A minibinder for Roseovarius cytochrome c-555

A methionine, offering a nonpolar foothold beside a run of glutamates, marked the binding site on the target, cytochrome c-555 from Roseovarius. The binder was a 65-residue protein with two helices. All structures described here, and every gain, loss or lack of change in binding, were estimated by computation rather than measured.

Target sequence: MNSIVRKFTSNPFQISMICLALGASFALAHSEIENPTVLKRVHAMEDMEEARLTLSEMAQGLRGFDALSAERARARLIQQSADLPKLFKSPQMDPKTTALQVIWGNWRDFKVKSNKMKKASKGLNVSSVASLRTGLPALENACQACHRAYRQAGQ

Starting binder sequence: MSSFSNSPAARILERMEERMEERRKARREAAKENHPGGEGEELLEEQAEKDREFFQWIRDFLFPR

The two are predicted to dock like this:
Amino acid sequence: MNSIVRKFTSNPFQISMICLALGASFALAHSEIENPTVLKRVHAMEDMEEARLTLSEMAQGLRGFDALSAERARARLIQQSADLPKLFKSPQMDPKTTALQVIWGNWRDFKVKSNKMKKASKGLNVSSVASLRTGLPALENACQACHRAYRQAGQ
Amino acid sequence: MSSFSNSPAARILERMEERMEERRKARREAAKENHPGGEGEELLEEQAEKDREFFQWIRDFLFPR
Repeated sequence: MNSIVRKFTSNPFQISMICLALGASFALAHSEIENPTVLKRVHAMEDMEEARLTLSEMAQGLRGFDALSAERARARLIQQSADLPKLFKSPQMDPKTTALQVIWGNWRDFKVKSNKMKKASKGLNVSSVASLRTGLPALENACQACHRAYRQAGQ
Repeated sequence: MSSFSNSPAARILERMEERMEERRKARREAAKENHPGGEGEELLEEQAEKDREFFQWIRDFLFPR
């Protein structure tokens, strides 16, 4: 085993492999210690999507209507939408992600779209399937507007 | 490339995607009952496509290219 390591240092190809291995080690060490802010952002997106799906499934008849679940989902969307500006305010952890850089460069627009999601959630009547079907398009449009604005930047 | 697939955030997204698939599987009986004639399956397939687009958007949003 030790003789193989020495052979790595004596060949130009082996020197290249050592440099690649060192680069991989830096990336692995960096990615293994996840920033709590990034984790909070991922969990917030998960929580919002689950709440949206709960309401959408009830509206489409993919799940039985339940007023308590619908109100909890609505409340969760209101709170998470209100928290988005605070959650994304600091450019912590990875200035290399292009989507995050675009958010901070377009901060006023990001806040406007976050508030639009909050207003659509607050205005949603979740007391019946019919009222869900009436109000969900505004919520879906608000979600899509953010996805279009910041998906384009990530390309 | 391998560092992207091994990050803690990437593993969380994989688990989220798996849960969304299990959620869709759990909706199959209600979908057939409430939307006979294959319409329920079409709704679930549309949801699956939207879920795939959502997770791709999150990956592009959170990870460098």

In the starting model, Arg19, Arg23 and Arg27 of the binder's first helix formed salt bridges along the target's Glu46, Glu50 and Glu57. From the second helix, Trp57 and Phe61 rested on target Met45, while Leu43 and Leu44 met target Leu62. This binder served as the initial working design.

The first mutant combined His35 to Phe with Phe61 to Ile, which likely made it a far tighter binder than the working design. In the loop between the binder's helices, His35 had hydrogen bonded to the backbone of target Gln60, whereas Phe35 lay against target Gly61. Binder Phe61 had contacted target Met45, Phe88, Ala99 and Leu100; the smaller Ile61 instead made a backbone hydrogen bond to target Thr97. Elsewhere, binder Glu46 and Gln47 gained hydrogen bonds to target Gln60 and Ser56, respectively, and binder Arg27 no longer sat near the like charge of target Arg63. The binder seemed to have settled into a better fit, although neither substitution could be credited alone. Both were carried forward.

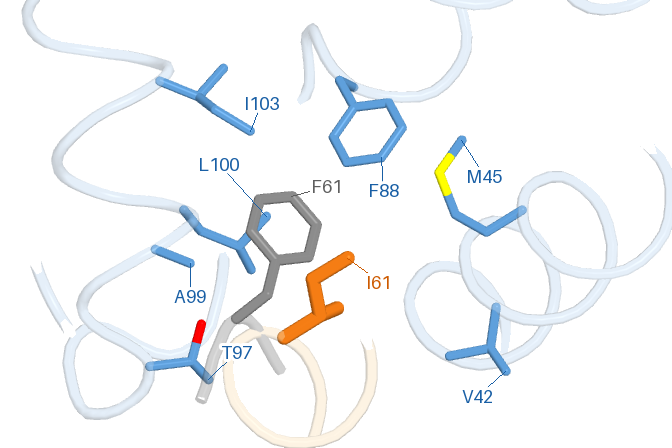
Phe61 to Ile, with the old side chain in gray, the new one in orange, and target residues including Met45, Phe88, Thr97 and Leu100 in blue. In every panel, a dashed line is a polar contact in that particular model; the text goes by what most predictions agree on, which may be fewer bonds.

Benchmarked against the working design, the Ala26 to Gln mutant ranked about equally for predicted binding. Ala26, in the first helix, had only grazed target Leu62, and glutamine did no more than brush that residue and target Arg63. The longer side chain found no firm partner and was not kept.

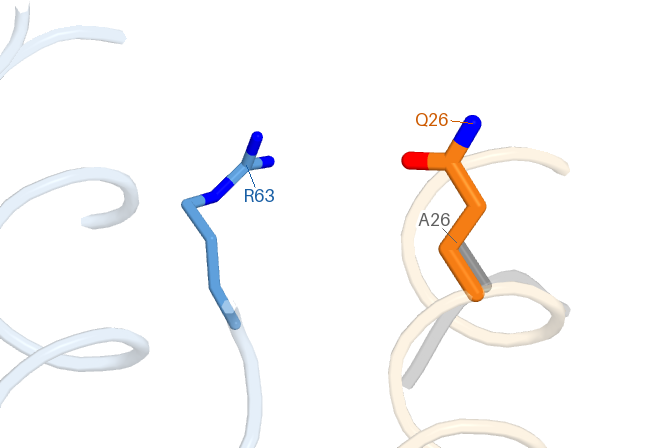
Ala26 to Gln beside target Arg63.

Changing Glu14 to Asn likely disfavored complex formation strongly. Neither residue at this first-helix position made a lasting contact with the target. Binder Arg19 gained a salt bridge to target Glu50 and binder Trp57 lost contact with target Tyr150, but these shifts hardly explained so large an effect. Asparagine is a poorer helix former than glutamate, so the cost may have arisen within the binder. Glu14 was retained.

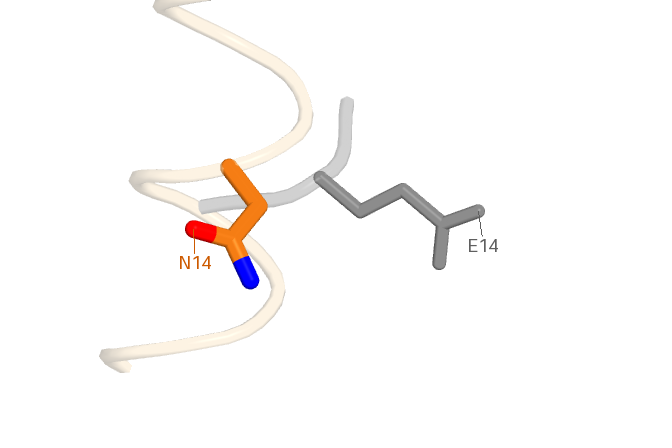
Glu14 to Asn, with no target residue near enough to be drawn.

Ala26 to Met probably made no appreciable difference to binding. Methionine reached far enough to lie against target Arg63, where alanine had merely skimmed target Leu62. An added contact thus did not guarantee a predicted gain, and alanine stayed.

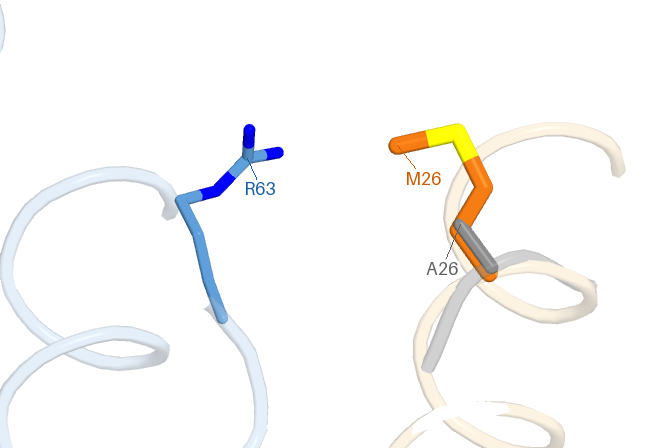
Ala26 to Met beside target Arg63.

Glu53 to Lys together with Leu62 to Gly likely made the binder far looser than the working design. The mutant could not be placed reliably on the target, so only the old contacts of these second-helix residues offered clues. Binder Leu62 had packed against target Val42, and glycine would remove that nonpolar surface while loosening the helix end. Binder Glu53 had lain just within reach of target Arg151, where a lysine might be repelled. Either change could have been responsible, and both were discarded.

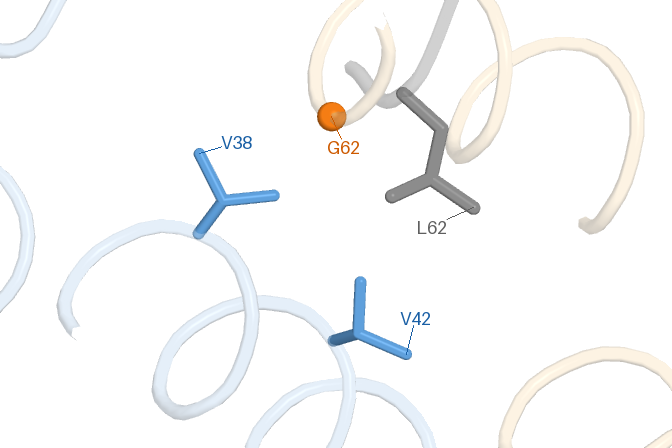
Binder Leu62 to Gly near target Val38 and Val42.

Compared with the working design, the mutant changing binder Glu46 to Asn ranked about level for predicted binding. The shorter side chain, in the second helix, lost the hydrogen bond to target Gln60. Meanwhile, binder Arg19 paired with target Glu50, and binder Asp60 and Arg65 met target Gln152. The lost bond was perhaps dispensable, or offset by these gains. The substitution was not adopted.

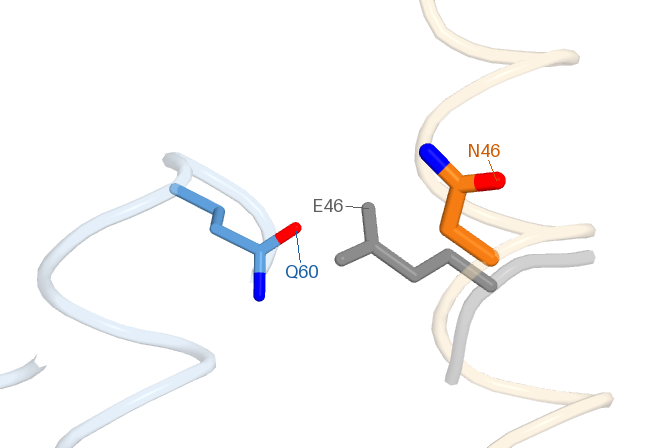
Binder Glu46 to Asn beside target Gln60.

Arg65 to Gly likely left complex formation unaffected. The binder's terminal arginine had made only glancing contact with target Lys96 and Thr98, and glycine made none that persisted. There was apparently little to lose here, and the working design stood.

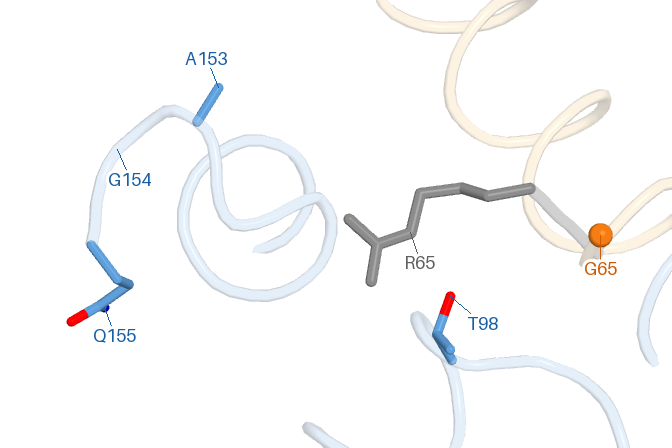
Arg65 to Gly near target Thr98, Ala153, Gly154 and Gln155.

Ala31 to His probably impaired binding severely. Ala31, late in the first helix, had lightly touched target Leu62, and the mutant gave no trustworthy model of the complex. One plausible reading was that an imidazole ring could not fit where a methyl group had faced the target's loop. Alanine was kept.

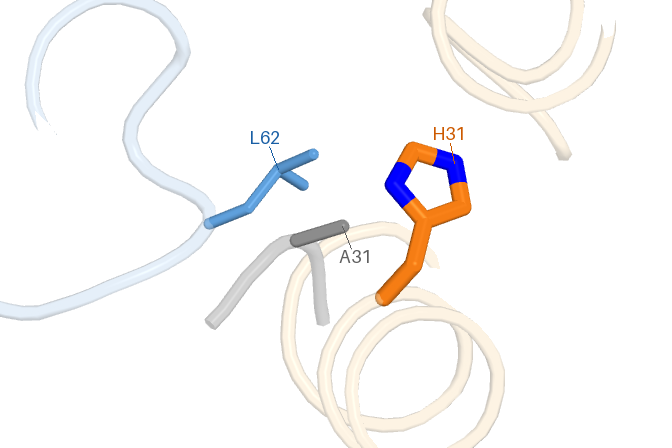
Ala31 to His beside target Leu62.

Pro8 to Arg with Ile58 to Arg likely produced a looser binder than the working design. At the start of the first helix, Pro8 had lacked a stable contact, and Arg8 now lay on target Ile33. In the second helix, Ile58 had packed against target Met45, whereas Arg58 formed a salt bridge with target Glu46. Binder Arg19 and Ile61 also picked up target Glu50 and Phe88, respectively. The new contacts may not have repaid the loss of nonpolar packing, since a charged group is costly to withdraw from water. The two effects were not separated, and neither substitution was kept.

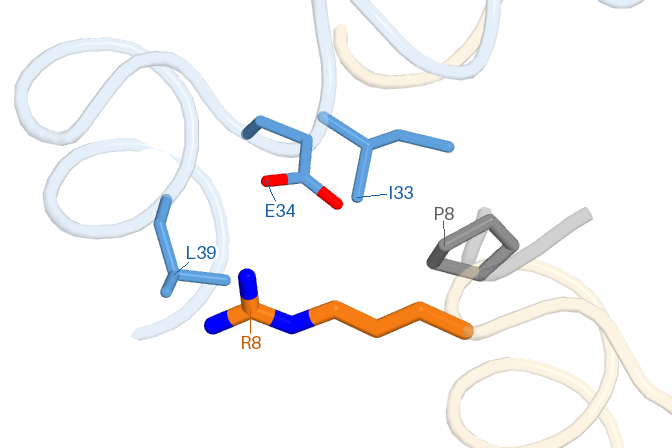
Pro8 to Arg near target Ile33, Glu34 and Leu39.

Set against the working design, the mutant carrying Ala9 to Phe and Arg23 to Asn ranked far lower for predicted binding. No dependable bound arrangement emerged for this pair of first-helix changes. Arg23 had lain across target Leu53 and formed a salt bridge with target Glu57, despite the nearby positive charge of target Arg63. Asparagine has neither the reach nor the charge to do the same. Phenylalanine might also have crowded target Ile33, which Ala9 had just brushed. The cause remained unresolved, and the pair was dropped.

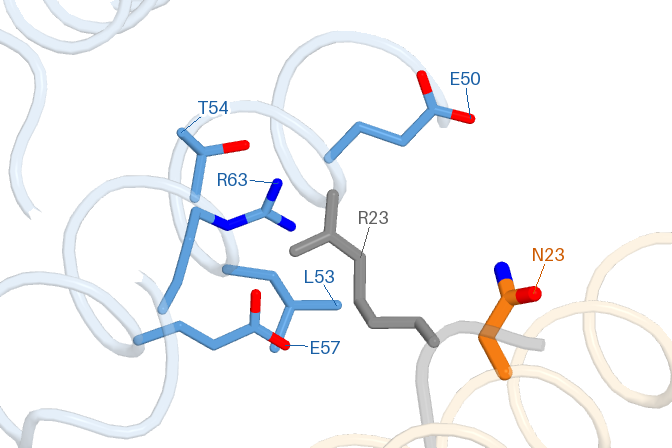
Arg23 to Asn among target Glu50, Leu53, Thr54, Glu57 and Arg63.

Arg59 to Lys likely favored complex formation. Neither side chain at this second-helix position held a contact with the target, so there was no direct explanation. Elsewhere, binder Pro8 gained packing with target Leu39, and binder Ile12 with target Val42 and His43. Binder Met16, Met20 and Leu43 gave up contacts with target Val42, Leu53 and Gln60, respectively. The benefit may have come indirectly from this altered seating. Lys59 became part of the working design.

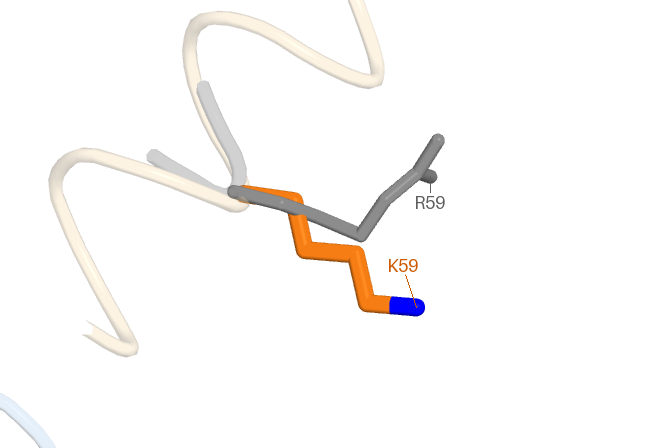
Arg59 to Lys, with the old binder superimposed on the new pose and no target residue close enough to show.

Arg65 to Lys probably had no real effect on binding. In the updated working design, the terminal arginine had no persistent partner, and lysine only grazed target Gln155. Like glycine before it, lysine suggested a tolerant position, and it was not carried forward.

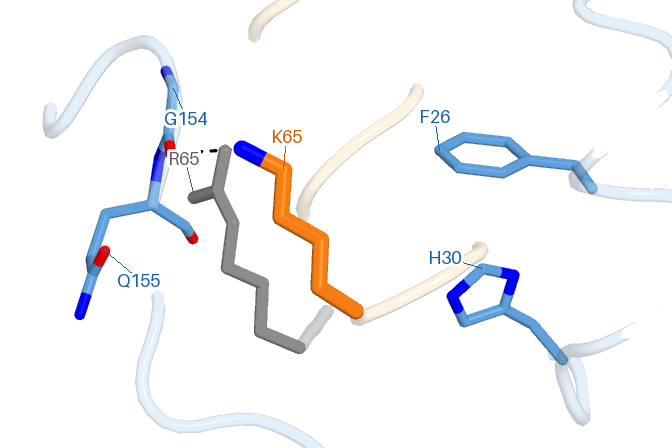
Arg65 to Lys near target Phe26, His30, Gly154 and Gln155.

Arg19 to Glu combined with Phe63 to Arg likely made the binder much looser than the working design. The mutant's position on the target was uncertain. Arg19 had formed a salt bridge from the first helix to target Glu46, so reversing its charge would set one carboxylate against another. Phe63, in the binder's tail, had rested on target Glu32. An arginine there might in principle pair with that glutamate, but it would sacrifice the ring's packing. The loss could not be assigned to one substitution, and both were rejected.

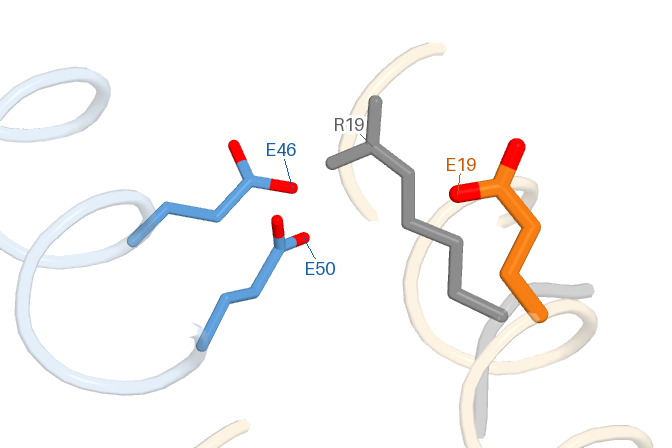
Arg19 to Glu near target Glu46 and Glu50, with the mutant overlaid on the working design's pose.

Relative to the working design, the mutant with Met1 to Phe and Leu44 to Trp ranked much lower for predicted binding. It yielded no reliable complex. Met1, at the binder's amino terminus, had made no stable contact, while Leu44 in the second helix had just reached target Leu62. Crowding of that target loop by tryptophan was a reasonable guess, though a contribution from Phe1 could not be excluded. Neither change was retained.

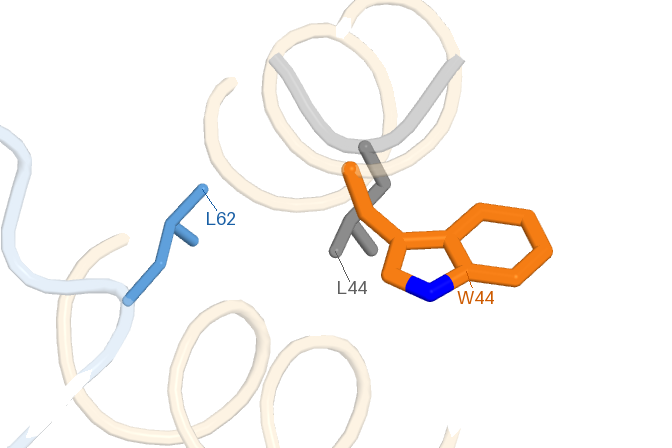
Leu44 to Trp beside target Leu62, with the mutant overlaid on the working design's pose.

Ala9 to Gly likely left complex formation much as it was. Alanine's faint contacts with target Glu32 and Ile33 disappeared, suggesting that its methyl group contributed little. Tolerance of a smaller residue did not reveal whether the earlier phenylalanine had been too large. Ala9 remained.

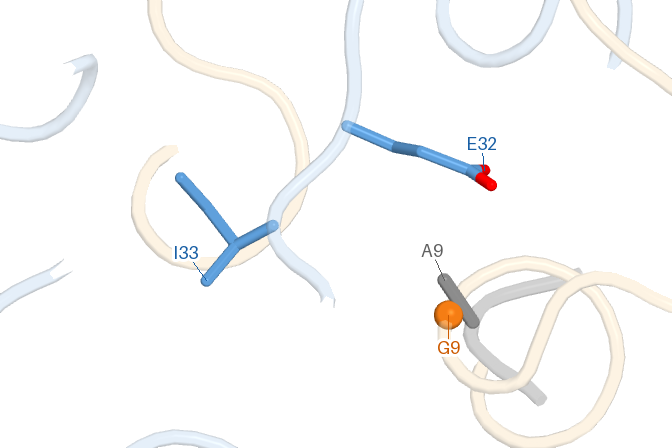
Ala9 to Gly near target Glu32 and Ile33.

Ala26 to Pro with Glu53 to Lys probably impaired binding greatly. No bound structure could be assigned with confidence, and the old contacts explained little: Ala26 had scarcely met target Leu62, and Glu53 by now had no steady partner on the target. Position 26 had accepted glutamine and methionine, but proline lacks the amide hydrogen needed within a helix and could have distorted it. Lys53 was also suspect, having appeared in another strongly disfavored pair, although it was never tested alone. Both were set aside.

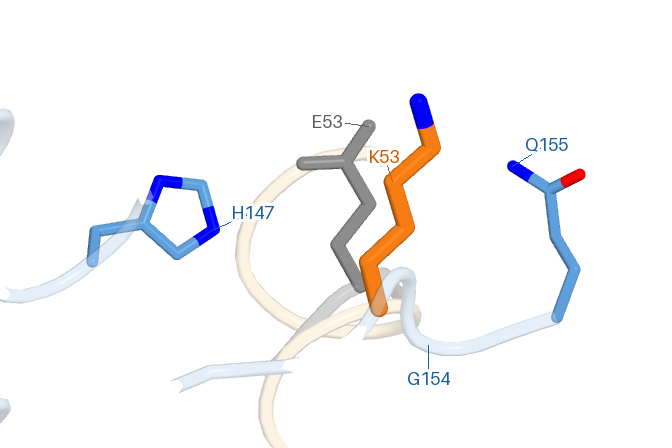
Glu53 to Lys near target His147, Gly154 and Gln155, with the mutant overlaid on the working design's pose.

The best design overall carried His35 to Phe, Arg59 to Lys and Phe61 to Ile. It was predicted to bind far better than the starting binder, and its interface was modelled with confidence.

Final binder sequence: MSSFSNSPAARILERMEERMEERRKARREAAKENFPGGEGEELLEEQAEKDREFFQWIKDILFPR

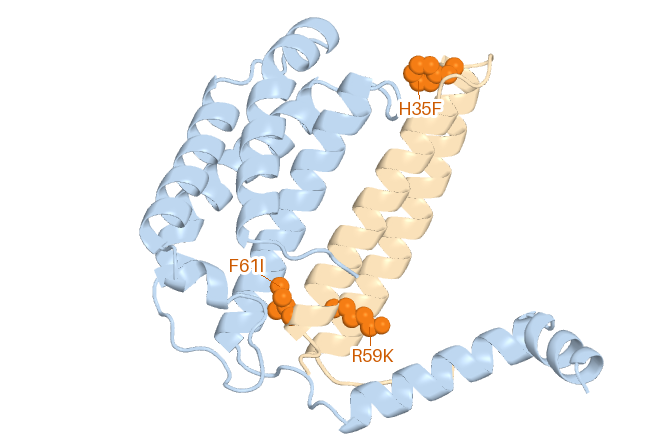
The whole final complex, with the target in pale blue, the binder in pale orange, and the side chains that differ from the start as orange spheres.

Taken together, the predictions favored a binder that met the target's acidic stretch with long, positive side chains: Arg15 and Arg19 at target Glu46, and Arg23 and Arg27 at target Glu57. Alongside these, they favored nonpolar packing, with aromatic Phe54 and Trp57 on target Met45, aliphatic Ile12, Ile58 and Leu62 around target Val42, and Ile61 against target Ala99 and Leu100. Near the target's Gly61 and Leu62, the preferred binder placed Phe35, whose benefit was seen only together with Ile61, and kept a small alanine at position 31. Away from the interface, Glu14 was preferred to asparagine and Lys59 to arginine, while position 65 tolerated both replacements tried. The predictions argued against histidine at binder position 31 and, less certainly because the evidence came from paired substitutions, against losing the arginines at 19 and 23, giving up nonpolar side chains at 58 and 62, adding bulk at 44, or placing proline at 26 or lysine at 53.